# Antibody edits against a RusA family nuclease: worked questions

The target is a RusA family crossover junction endodeoxyribonuclease from Brevibacterium.

Target sequence: MSGCGRMSEWLIDLFIPGTPRAQGSMKHVGRGRMIHEPKLVEWRNWMIESLQAWVRAHFGGWEPLDEPVEVAASFWLPRPANPRLEHAATGLDVDKLQRAAGDALEKSGVLKNDARIVRWINPEKDWTHDFTGDGSIPGVRLKVRTRS

Starting antibody Fv, heavy (H:) and light (L:) chains: VH: QVQLQQSDAELVKPGASVKISCKASGYINKQNYMHWAKQKPEQGLEWIGYILLVKDKTKYNEKFKGKATLTADKSSSTAYMQLNSLTSEDSAVYFCKRSGLDHWGQGTTLTVSS VL: DIQMTQSPASLSVSVGETVTITCRASENIKIMLAWYQQKQGKSPQLLVYAAKILADGVPSRFSGSGSGTQYSLKINSLQSEDFGSYYCQHLSTTPPTFGGGTRLEIK

A model of the two together, with the target as the first chain:
């Protein structure tokens, strides 16, 4: 049965190295003014640039996705020397990490609007590890596909 | 697991035209761009242009406008590059590259000789 | 068009050595730079994009760096499978031009 129940191939599938930061950390700078944490802004800008470069390297041209999409995200956080919990269950909230990634997907022009994200597939965070592949260094594995 | 299969090497006379094919196996999506590049010995790589398979949208390097024409057949997932008014300067290996892959076709050698 | 000046044109080196290949763009390309490896008789394969991000499956002995107009690819502890040709390509504007290439040969 063509099209019905079929999952689309991943259009975007990249690892972005760097230390993930949670979006939602606003900082008062006086006179009622609020800004995002400088390290969040830096991380988000890096994701935007990385997405743009990845798309140009792999596609050459890109039409911002303006239809329902699904996003998978795996966040890898720097492992502390003596972690208090087996998994990265302290510190940054996974939903706030997702918020930063969604904003980057919109601002990069990969998506027309982050409201097009209708499903997050298995979003997770964990400590980096000593093996090869994703999670050998801090970063995020982002994948995007259309729902249709 | 997606593969790009290009047509066989061509030996042609000056002034002729040739049409090189690049067939993609696997899924075609709305962002499926097919790029073409030329490689001559000792002259390196030159980008020719791309075609977006589902919309017939093309973009060309100005150097190749008039020389190359990019087309596609969506039903067979095949991109084509026609090269016109061939001269010895067109003798090269031509590669296709599908978007969304870190993968190029195997190359098609074109020899233009009198 | 943006010109990419790649150097050196060729290198003769031994396994285990460290090599650096450079590319200079004629104007600012804002990290929109890719590196490719091409083994003899084969098609190019992506190594690095965004100047410094390794493509999937590329060994960590490869690293990219640079910004603005100056970019480098470094190969630490060169392995026998690393011999071949290397190309940079800018992805800033159309046409996305390539550097002239670097042929890396065993000494």
């Amino acid at each position: 049965m063509s099209g019905c129940g079929r999952m689309s191939e991943w259009l975007i599938d990249l690892f972005i190295p760097g230390t993930p930061r949670a979006q939602g950390s606003m900082k008062h700078v006086g006179r009622g003014r609020m800004i995002h944490e400088p390290k969040l802004v830096e991380w988000r800008n890096w994701m935007i640039e990385s997405l743009q470069a990845w798309v140009r390297a792999h596609f050459g041209g890109w039409e911002p996705l303006d239809e329902p999409v699904e996003v998978a995200a795996s966040f890898w956080l720097p492992r502390p020397a003596n972690p208090r919990l087996e998994h990265a269950a302290t510190g940054l909230d996974v939903d706030k990490l997702q918020r930063a990634a969604g904003d980057a997907l919109e601002k990069s022009g990969v998506l027309k609007n982050d409201a097009r994200i209708v499903r997050w597939i298995n979003p997770e965070k964990d400590w980096t590890h000593d093996f090869t592949g994703d999670g050998s260094i801090p970063g995020v594995r982002l994948k995007v596909r259309t729902r249709s | 697991q997606v593969q790009l299969q290009q047509s066989d090497a061509e030996l042609v006379k000056p002034g002729a035209s040739v049409k090189i094919s690049c067939k993609a196996s696997g899924y075609i999506n709305k962002q499926n761009y097919m790029h073409w590049a030329k490689q001559k010995p000792e002259q390196g790589l030159e980008w020719i242009g791309y075609i977006l398979l589902v919309k017939d949208k093309t973009k060309y390097n100005e150097k190749f406008k008039g020389k190359a024409t990019l087309t596609a057949d969506k039903s067979s997932s095949t991109a084509y590059m026609q090269l016109n008014s061939l001269t010895s300067e067109d003798s090269a290996v031509y590669f296709c590259k599908r978007s969304g892959l870190d993968h190029w076709g195997q190359g098609t050698t074109l020899t233009v000789s009198s | 068009d943006i010109q990419m000046t790649q150097s050196p044109a060729s290198l003769s080196v031994s396994v285990g050595e460290t090599v650096t290949i450079t590319c200079r763009a004629s104007e600012n390309i804002k990290i929109m730079l890719a590196w490719y490896q091409q083994k003899q008789g084969k098609s190019p394969q992506l190594l690095v994009y965004a100047a410094k991000i390794l493509a999937d499956g590329v060994p960590s002995r490869f690293s990219g760096s640079g910004s603005g107009t100056q970019y480098s690819l470094k190969i630490n502890s060169l392995q026998s499978e690393d011999f071949g040709s290397y190309y940079c390509q800018h992805l800033s504007t159309t046409p996305p031009t390539f550097g002239g290439g670097t042929r890396l040969e065993i000494k």

Structures and outcomes alike are computed, not measured: each effect comes from comparing how a structure prediction model rates the interface with and without the edit. Residues are numbered sequentially along each chain; those without a prefix belong to the target.

## 1. H:p.Leu101Ser/L:p.Leu91Ile

Q: H:Leu101, in CDR-H3, only grazes His58. L:Leu91, in CDR-L3, packs against Arg56 and Ala57, and its backbone hydrogen-bonds to Arg56. If both edits were made, would you call the result a stronger or weaker binder?

A: Stronger, by a large predicted margin. Both edits are carried forward. H:Ser101 still only grazes His58, while L:Ile91 packs on Ala53 as well as Arg56 and Ala57. The added contact at 91 may help, but the edits came together, so neither can be credited alone.

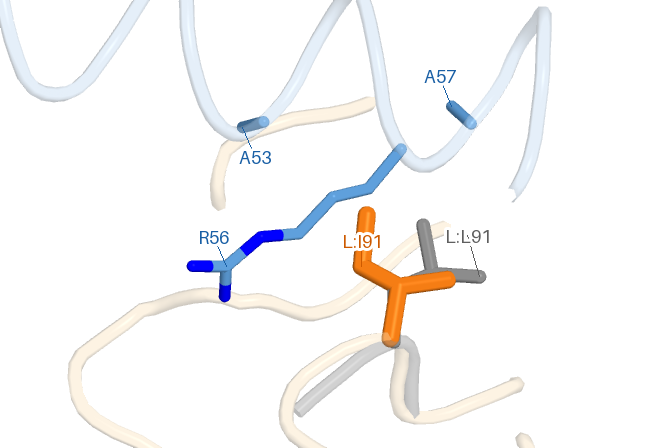
Close-up of L:p.Leu91Ile, with the old side chain gray, the new one orange and target residues Ala53, Arg56 and Ala57 blue. Dashes in these pictures mark polar contacts in a single prediction; a bond that most other predictions lack is treated as absent in the text.

## 2. H:p.Lys30Arg/H:p.Tyr33His

Q: Both residues sit in CDR-H1. H:Lys30 forms a salt bridge with Glu67; H:Tyr33 packs on Phe59, Gly61 and Trp62. Verdict on the pair?

A: Detrimental, by prediction; the working design stays as it was. H:Arg30 keeps the salt bridge. H:His33 touches only Gly61, where its side chain hydrogen-bonds to the backbone. Losing the larger aromatic's packing on Phe59 and Trp62 is the likelier cause, though the edits were not separated.

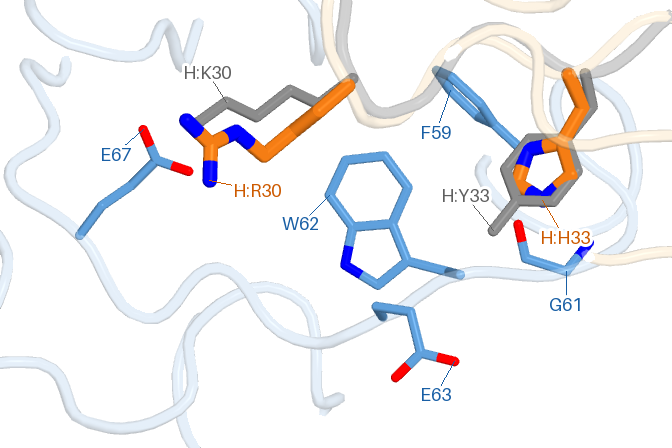
Close-up of H:p.Lys30Arg and H:p.Tyr33His near target residues Phe59, Gly61, Trp62, Glu63 and Glu67.

## 3. H:p.Gln31Phe/L:p.Met32Trp

Q: H:Gln31, in CDR-H1, packs on Phe59 and Trp62, and its side chain hydrogen-bonds to the backbone of Glu63. L:Met32, in CDR-L1, packs on Ala53. Tag this mutant with one of: better, worse, tie.

A: Worse, and by a wide predicted margin; neither edit is kept. The model can't place the mutant reliably, so there are no new contacts to read. Phe cannot replace Gln's side-chain hydrogen bond, and Trp is much bulkier than Met; either could be responsible.

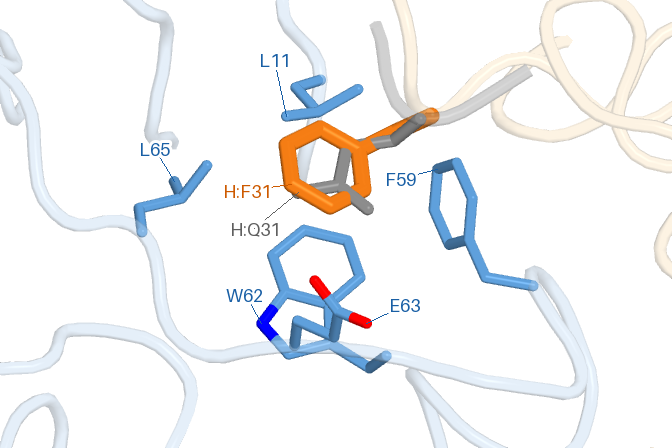
Close-up of H:p.Gln31Phe with target residues Leu11, Phe59, Trp62, Glu63 and Leu65.

## 4. H:p.Ser99Thr

Q: H:Ser99, in CDR-H3, packs on Phe59. Evaluate how this edit affects the binder compared with the working design.

A: It probably underperforms the working design, which keeps Ser. H:Thr99 touches both His58 and Phe59, so the model predicts weaker binding despite more contact. The extra bulk may be poorly tolerated here.

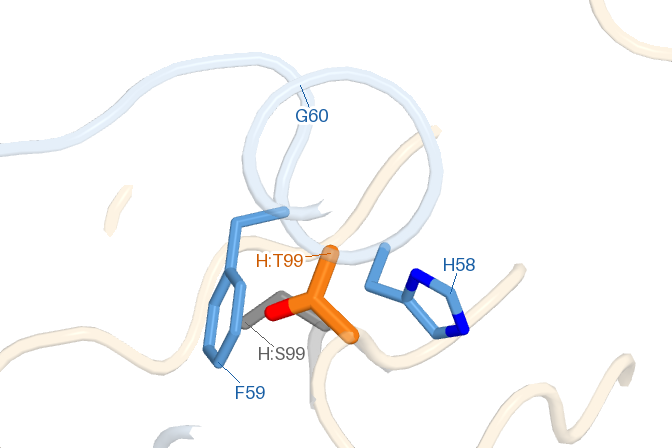
Close-up of H:p.Ser99Thr with target residues His58, Phe59 and Gly60.

## 5. L:p.Tyr49Arg/L:p.Asp56Gln

Q: L:Tyr49, a framework residue, packs on Ala53 and Trp54. L:Asp56, in CDR-L2, forms a salt bridge with Arg141. If both were edited, would the result be a stronger or weaker binder?

A: Weaker, with a large predicted loss, so both edits are dropped. No trustworthy pose emerges for the mutant. Arg lacks Tyr's aromatic ring, and neutral Gln cannot form a salt bridge with Arg141; the trial cannot say which loss matters more.

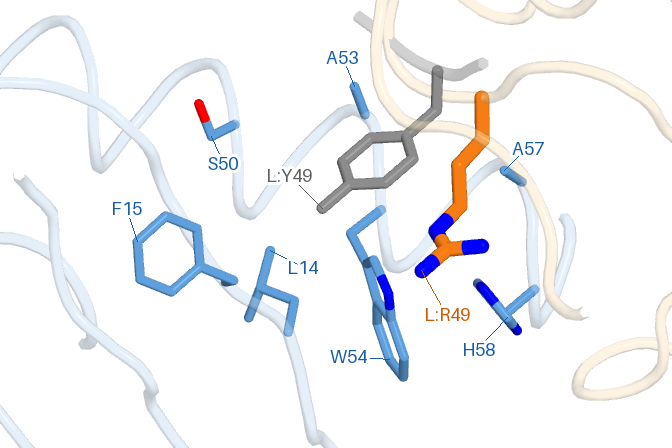
Close-up of L:p.Tyr49Arg with target residues including Leu14, Ala53, Trp54 and His58.

## 6. H:p.Tyr50Asn/L:p.Ile91Val

Q: H:Tyr50, in CDR-H2, lies at the edge of contact with Gly60 and Gly61. L:Ile91 packs on Ala53, Arg56 and Ala57. Verdict on the pair?

A: Detrimental, by prediction; the working design is unchanged. H:Asn50 still grazes Gly60, but L:Val91 keeps only Arg56. L:Met32 gains packing on Gln52, evidently not enough to compensate. Val is shorter than Ile, which may explain the lost packing, though H:Asn50 could contribute.

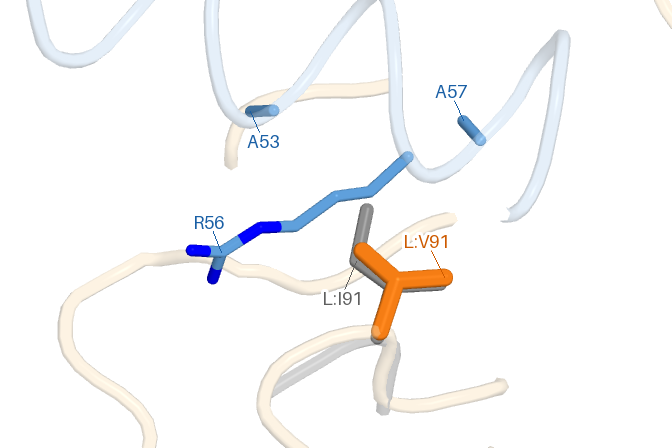
Close-up of L:p.Ile91Val with target residues Ala53, Arg56 and Ala57.

## 7. H:p.His35Met

Q: H:His35, in CDR-H1, hydrogen-bonds through its side chain to the backbone of Phe59 and packs on Gly60. Tag this mutant: better, worse or tie?

A: Worse, by a large predicted margin; His stays. The mutant has no dependable pose, so its contacts are unknown. Met cannot supply the hydrogen bond His makes, a plausible reason for the loss.

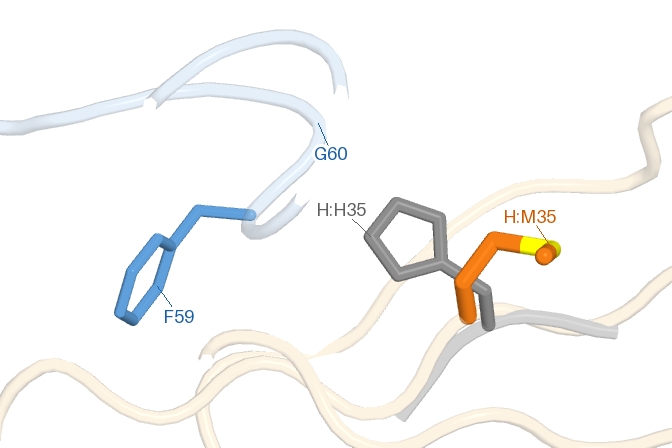
Close-up of H:p.His35Met with target residues Phe59 and Gly60.

## 8. H:p.Ser99Gly

Q: H:Ser99 packs on Phe59. Evaluate how removing its side chain affects the binder compared with the working design.

A: It probably outperforms the working design, and Gly is carried forward. H:Gly99 makes only marginal contact with His58 and Phe59. Less contact with a better prediction suggests that this spot favors small size over packing.

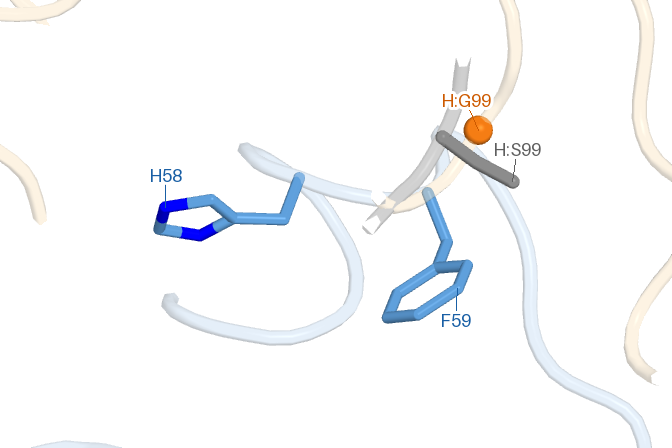
Close-up of H:p.Ser99Gly with target residues His58 and Phe59.

## 9. L:p.Tyr49Val/L:p.Ile53Trp

Q: L:Tyr49 packs on Leu14, Ala53 and Trp54. L:Ile53, in CDR-L2, packs on Pro17, Trp46 and Ser50. Would this double mutant be a stronger or weaker binder?

A: Weaker, far so by prediction; neither edit is kept. Again the model settles on no reliable pose. Val removes an aromatic ring and Trp adds considerable bulk, and the pair leaves their effects entangled.

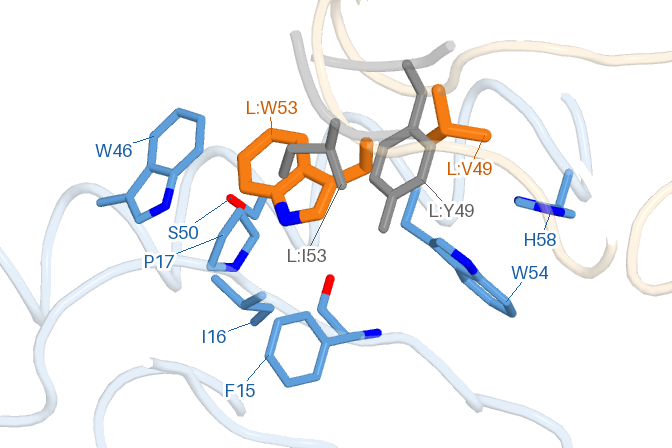
Close-up of L:p.Tyr49Val and L:p.Ile53Trp, laid onto the earlier design's pose, with target residues including Pro17, Trp46, Ser50 and Trp54.

## 10. L:p.Ile31Val

Q: L:Ile31, in CDR-L1, packs on Trp46 and Glu49. Verdict on this edit?

A: Beneficial, by prediction, and carried forward. L:Val31 packs on the same two residues, and L:Tyr49 gains contact with His58. The contacts at 31 itself do not explain the improvement.

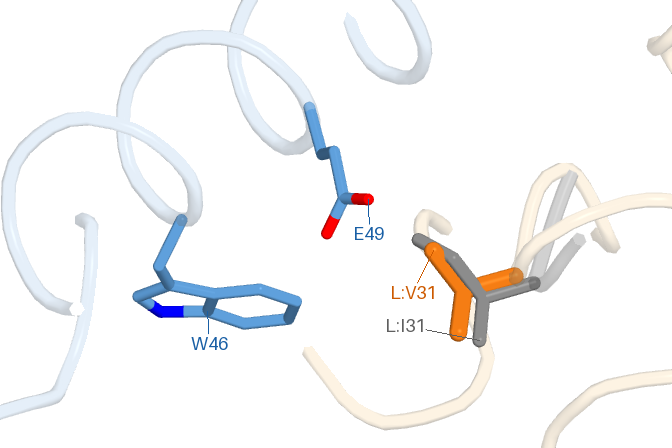
Close-up of L:p.Ile31Val with target residues Trp46 and Glu49.

## 11. H:p.Gly99Val

Q: H:Gly99 sits at the margin of His58 and Phe59. Tag this mutant: better, worse or tie?

A: Worse, by a large predicted margin; Gly stays. H:Val99 packs on Phe59, but H:Tyr27 loses Glu9, H:Asn29 loses Leu11, and H:Tyr33 loses its hydrogen bond to the backbone of Trp62. A bulkier side chain may push the heavy chain out of its preferred fit.

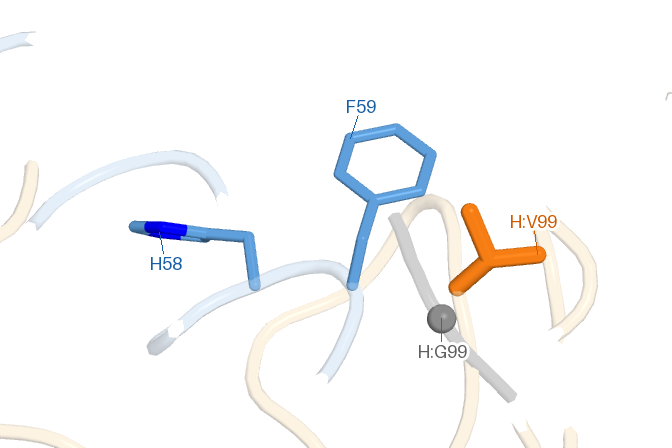
Close-up of H:p.Gly99Val with target residues His58 and Phe59.

## 12. H:p.Asn29His/H:p.Asp102Thr/L:p.Ala55Val

Q: H:Asn29, in CDR-H1, packs on Leu11. H:Asp102, in CDR-H3, just reaches His58. L:Ala55, in CDR-L2, has no steady target contact. Evaluate this triple mutant against the working design.

A: It probably outperforms the working design, and all three edits are carried forward. H:His29 still packs on Leu11, while H:Thr102 and L:Val55 have no steady contact. Elsewhere, H:Tyr33 packs on Phe59, H:Lys97 hydrogen-bonds to the backbone of Ala57, and L:Ala50 packs on Trp46. The contacts do not show which edit is responsible.

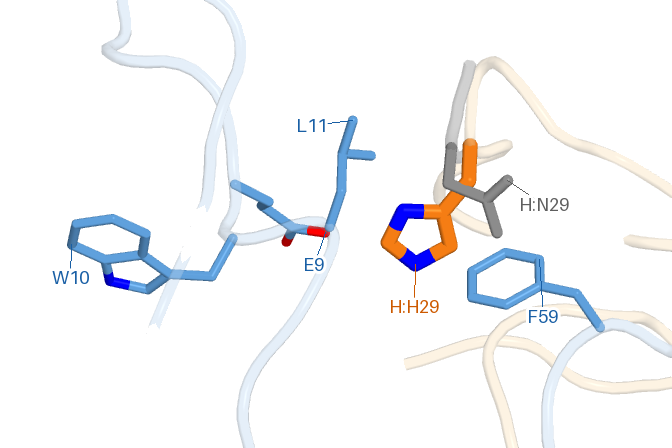
Close-up of H:p.Asn29His with target residues Glu9, Trp10, Leu11 and Phe59.

## 13. L:p.Tyr49Ile

Q: L:Tyr49 packs on Leu14, Ala53, Trp54 and His58. If Ile replaced it, would the binder be stronger or weaker?

A: Weaker, with a large predicted loss; Tyr stays. L:Ile49 reaches only Trp54 and Ala57, and several heavy-chain hydrogen bonds shift or vanish. This edit stands alone, so the loss can be assigned to it: Ile is greasy but lacks the broad aromatic ring that probably matters here.

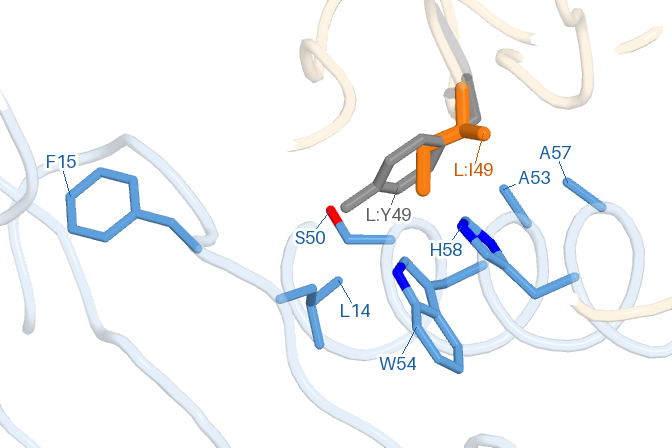
Close-up of L:p.Tyr49Ile with target residues including Leu14, Ala53, Trp54 and His58.

## 14. H:p.Tyr27Glu

Q: H:Tyr27, in CDR-H1, makes slight contact with Glu9. Verdict on this edit?

A: Neutral, by prediction; the working design keeps Tyr. H:Glu27 puts a negative charge near Glu9, normally unfavorable. The original contact was slight, so there was probably little to lose.

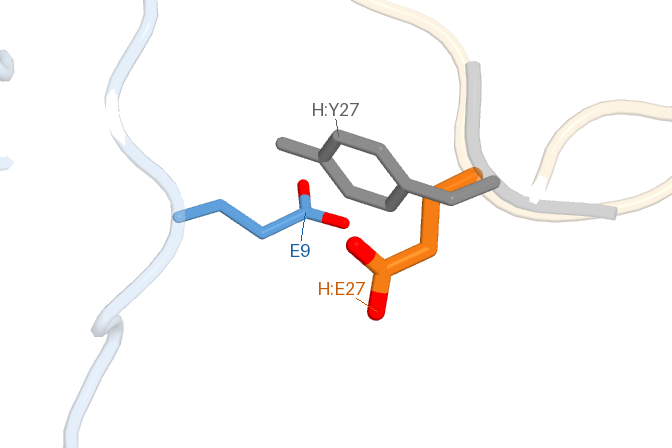
Close-up of H:p.Tyr27Glu with target residue Glu9.

## 15. H:p.Gly99Ser

Q: H:Gly99 still only skims His58 and Phe59. Tag the mutant that restores Ser: better, worse or tie?

A: Worse, by a large predicted margin; Gly stays. H:Ser99 packs on Phe59, but the side-chain hydrogen bonds from H:Tyr33 to the backbone of Trp62 and from H:His35 to that of Phe59 disappear. Even a small side chain seems to disturb this fit.

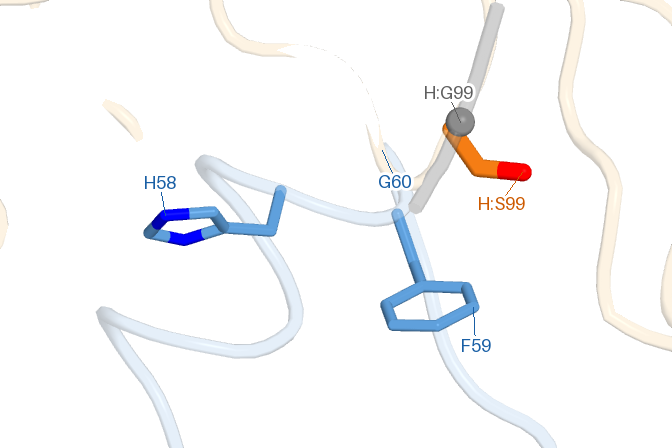
Close-up of H:p.Gly99Ser with target residues His58, Phe59 and Gly60.

## The final design

The overall best is the mutant from trial 12, predicted to be far better than the start. It carries H:p.Asn29His, H:p.Ser99Gly, H:p.Leu101Ser, H:p.Asp102Thr, L:p.Ile31Val, L:p.Ala55Val and L:p.Leu91Ile.

Final design: VH: QVQLQQSDAELVKPGASVKISCKASGYIHKQNYMHWAKQKPEQGLEWIGYILLVKDKTKYNEKFKGKATLTADKSSSTAYMQLNSLTSEDSAVYFCKRGGSTHWGQGTTLTVSS VL: DIQMTQSPASLSVSVGETVTITCRASENIKVMLAWYQQKQGKSPQLLVYAAKILVDGVPSRFSGSGSGTQYSLKINSLQSEDFGSYYCQHISTTPPTFGGGTRLEIK

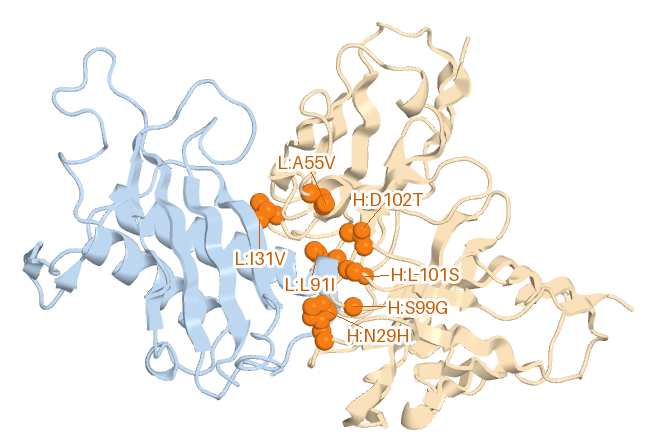
The whole final complex, target pale blue and binder pale orange, with side chains that differ from the start shown as orange spheres.

## What this target wants from a binder

The predictions favor an aromatic Tyr at L:49, against Leu14, Ala53, Trp54 and His58; Ile alone fails there, and Arg and Val fail in pairs. They favor His at H:35, which hydrogen-bonds to the backbone of Phe59, and Gly at H:99, where Ser, Thr and Val all do worse.

At L:91, Ile looks better than Leu or Val, though both comparisons included a second edit. At L:31, Val is favored over Ile. With similar doubt, the paired trials support keeping Tyr at H:33, Gln at H:31, Met at L:32, Ile at L:53 and Asp at L:56, which pairs with Arg141. A positive charge at H:30 suits Glu67, and H:Lys57 likewise pairs with Glu63, though it was never varied.

Avoid bulk at H:99 and the loss of the ring at L:49. More contact is not always better: at H:99, the side chains that touch more are predicted to bind less well.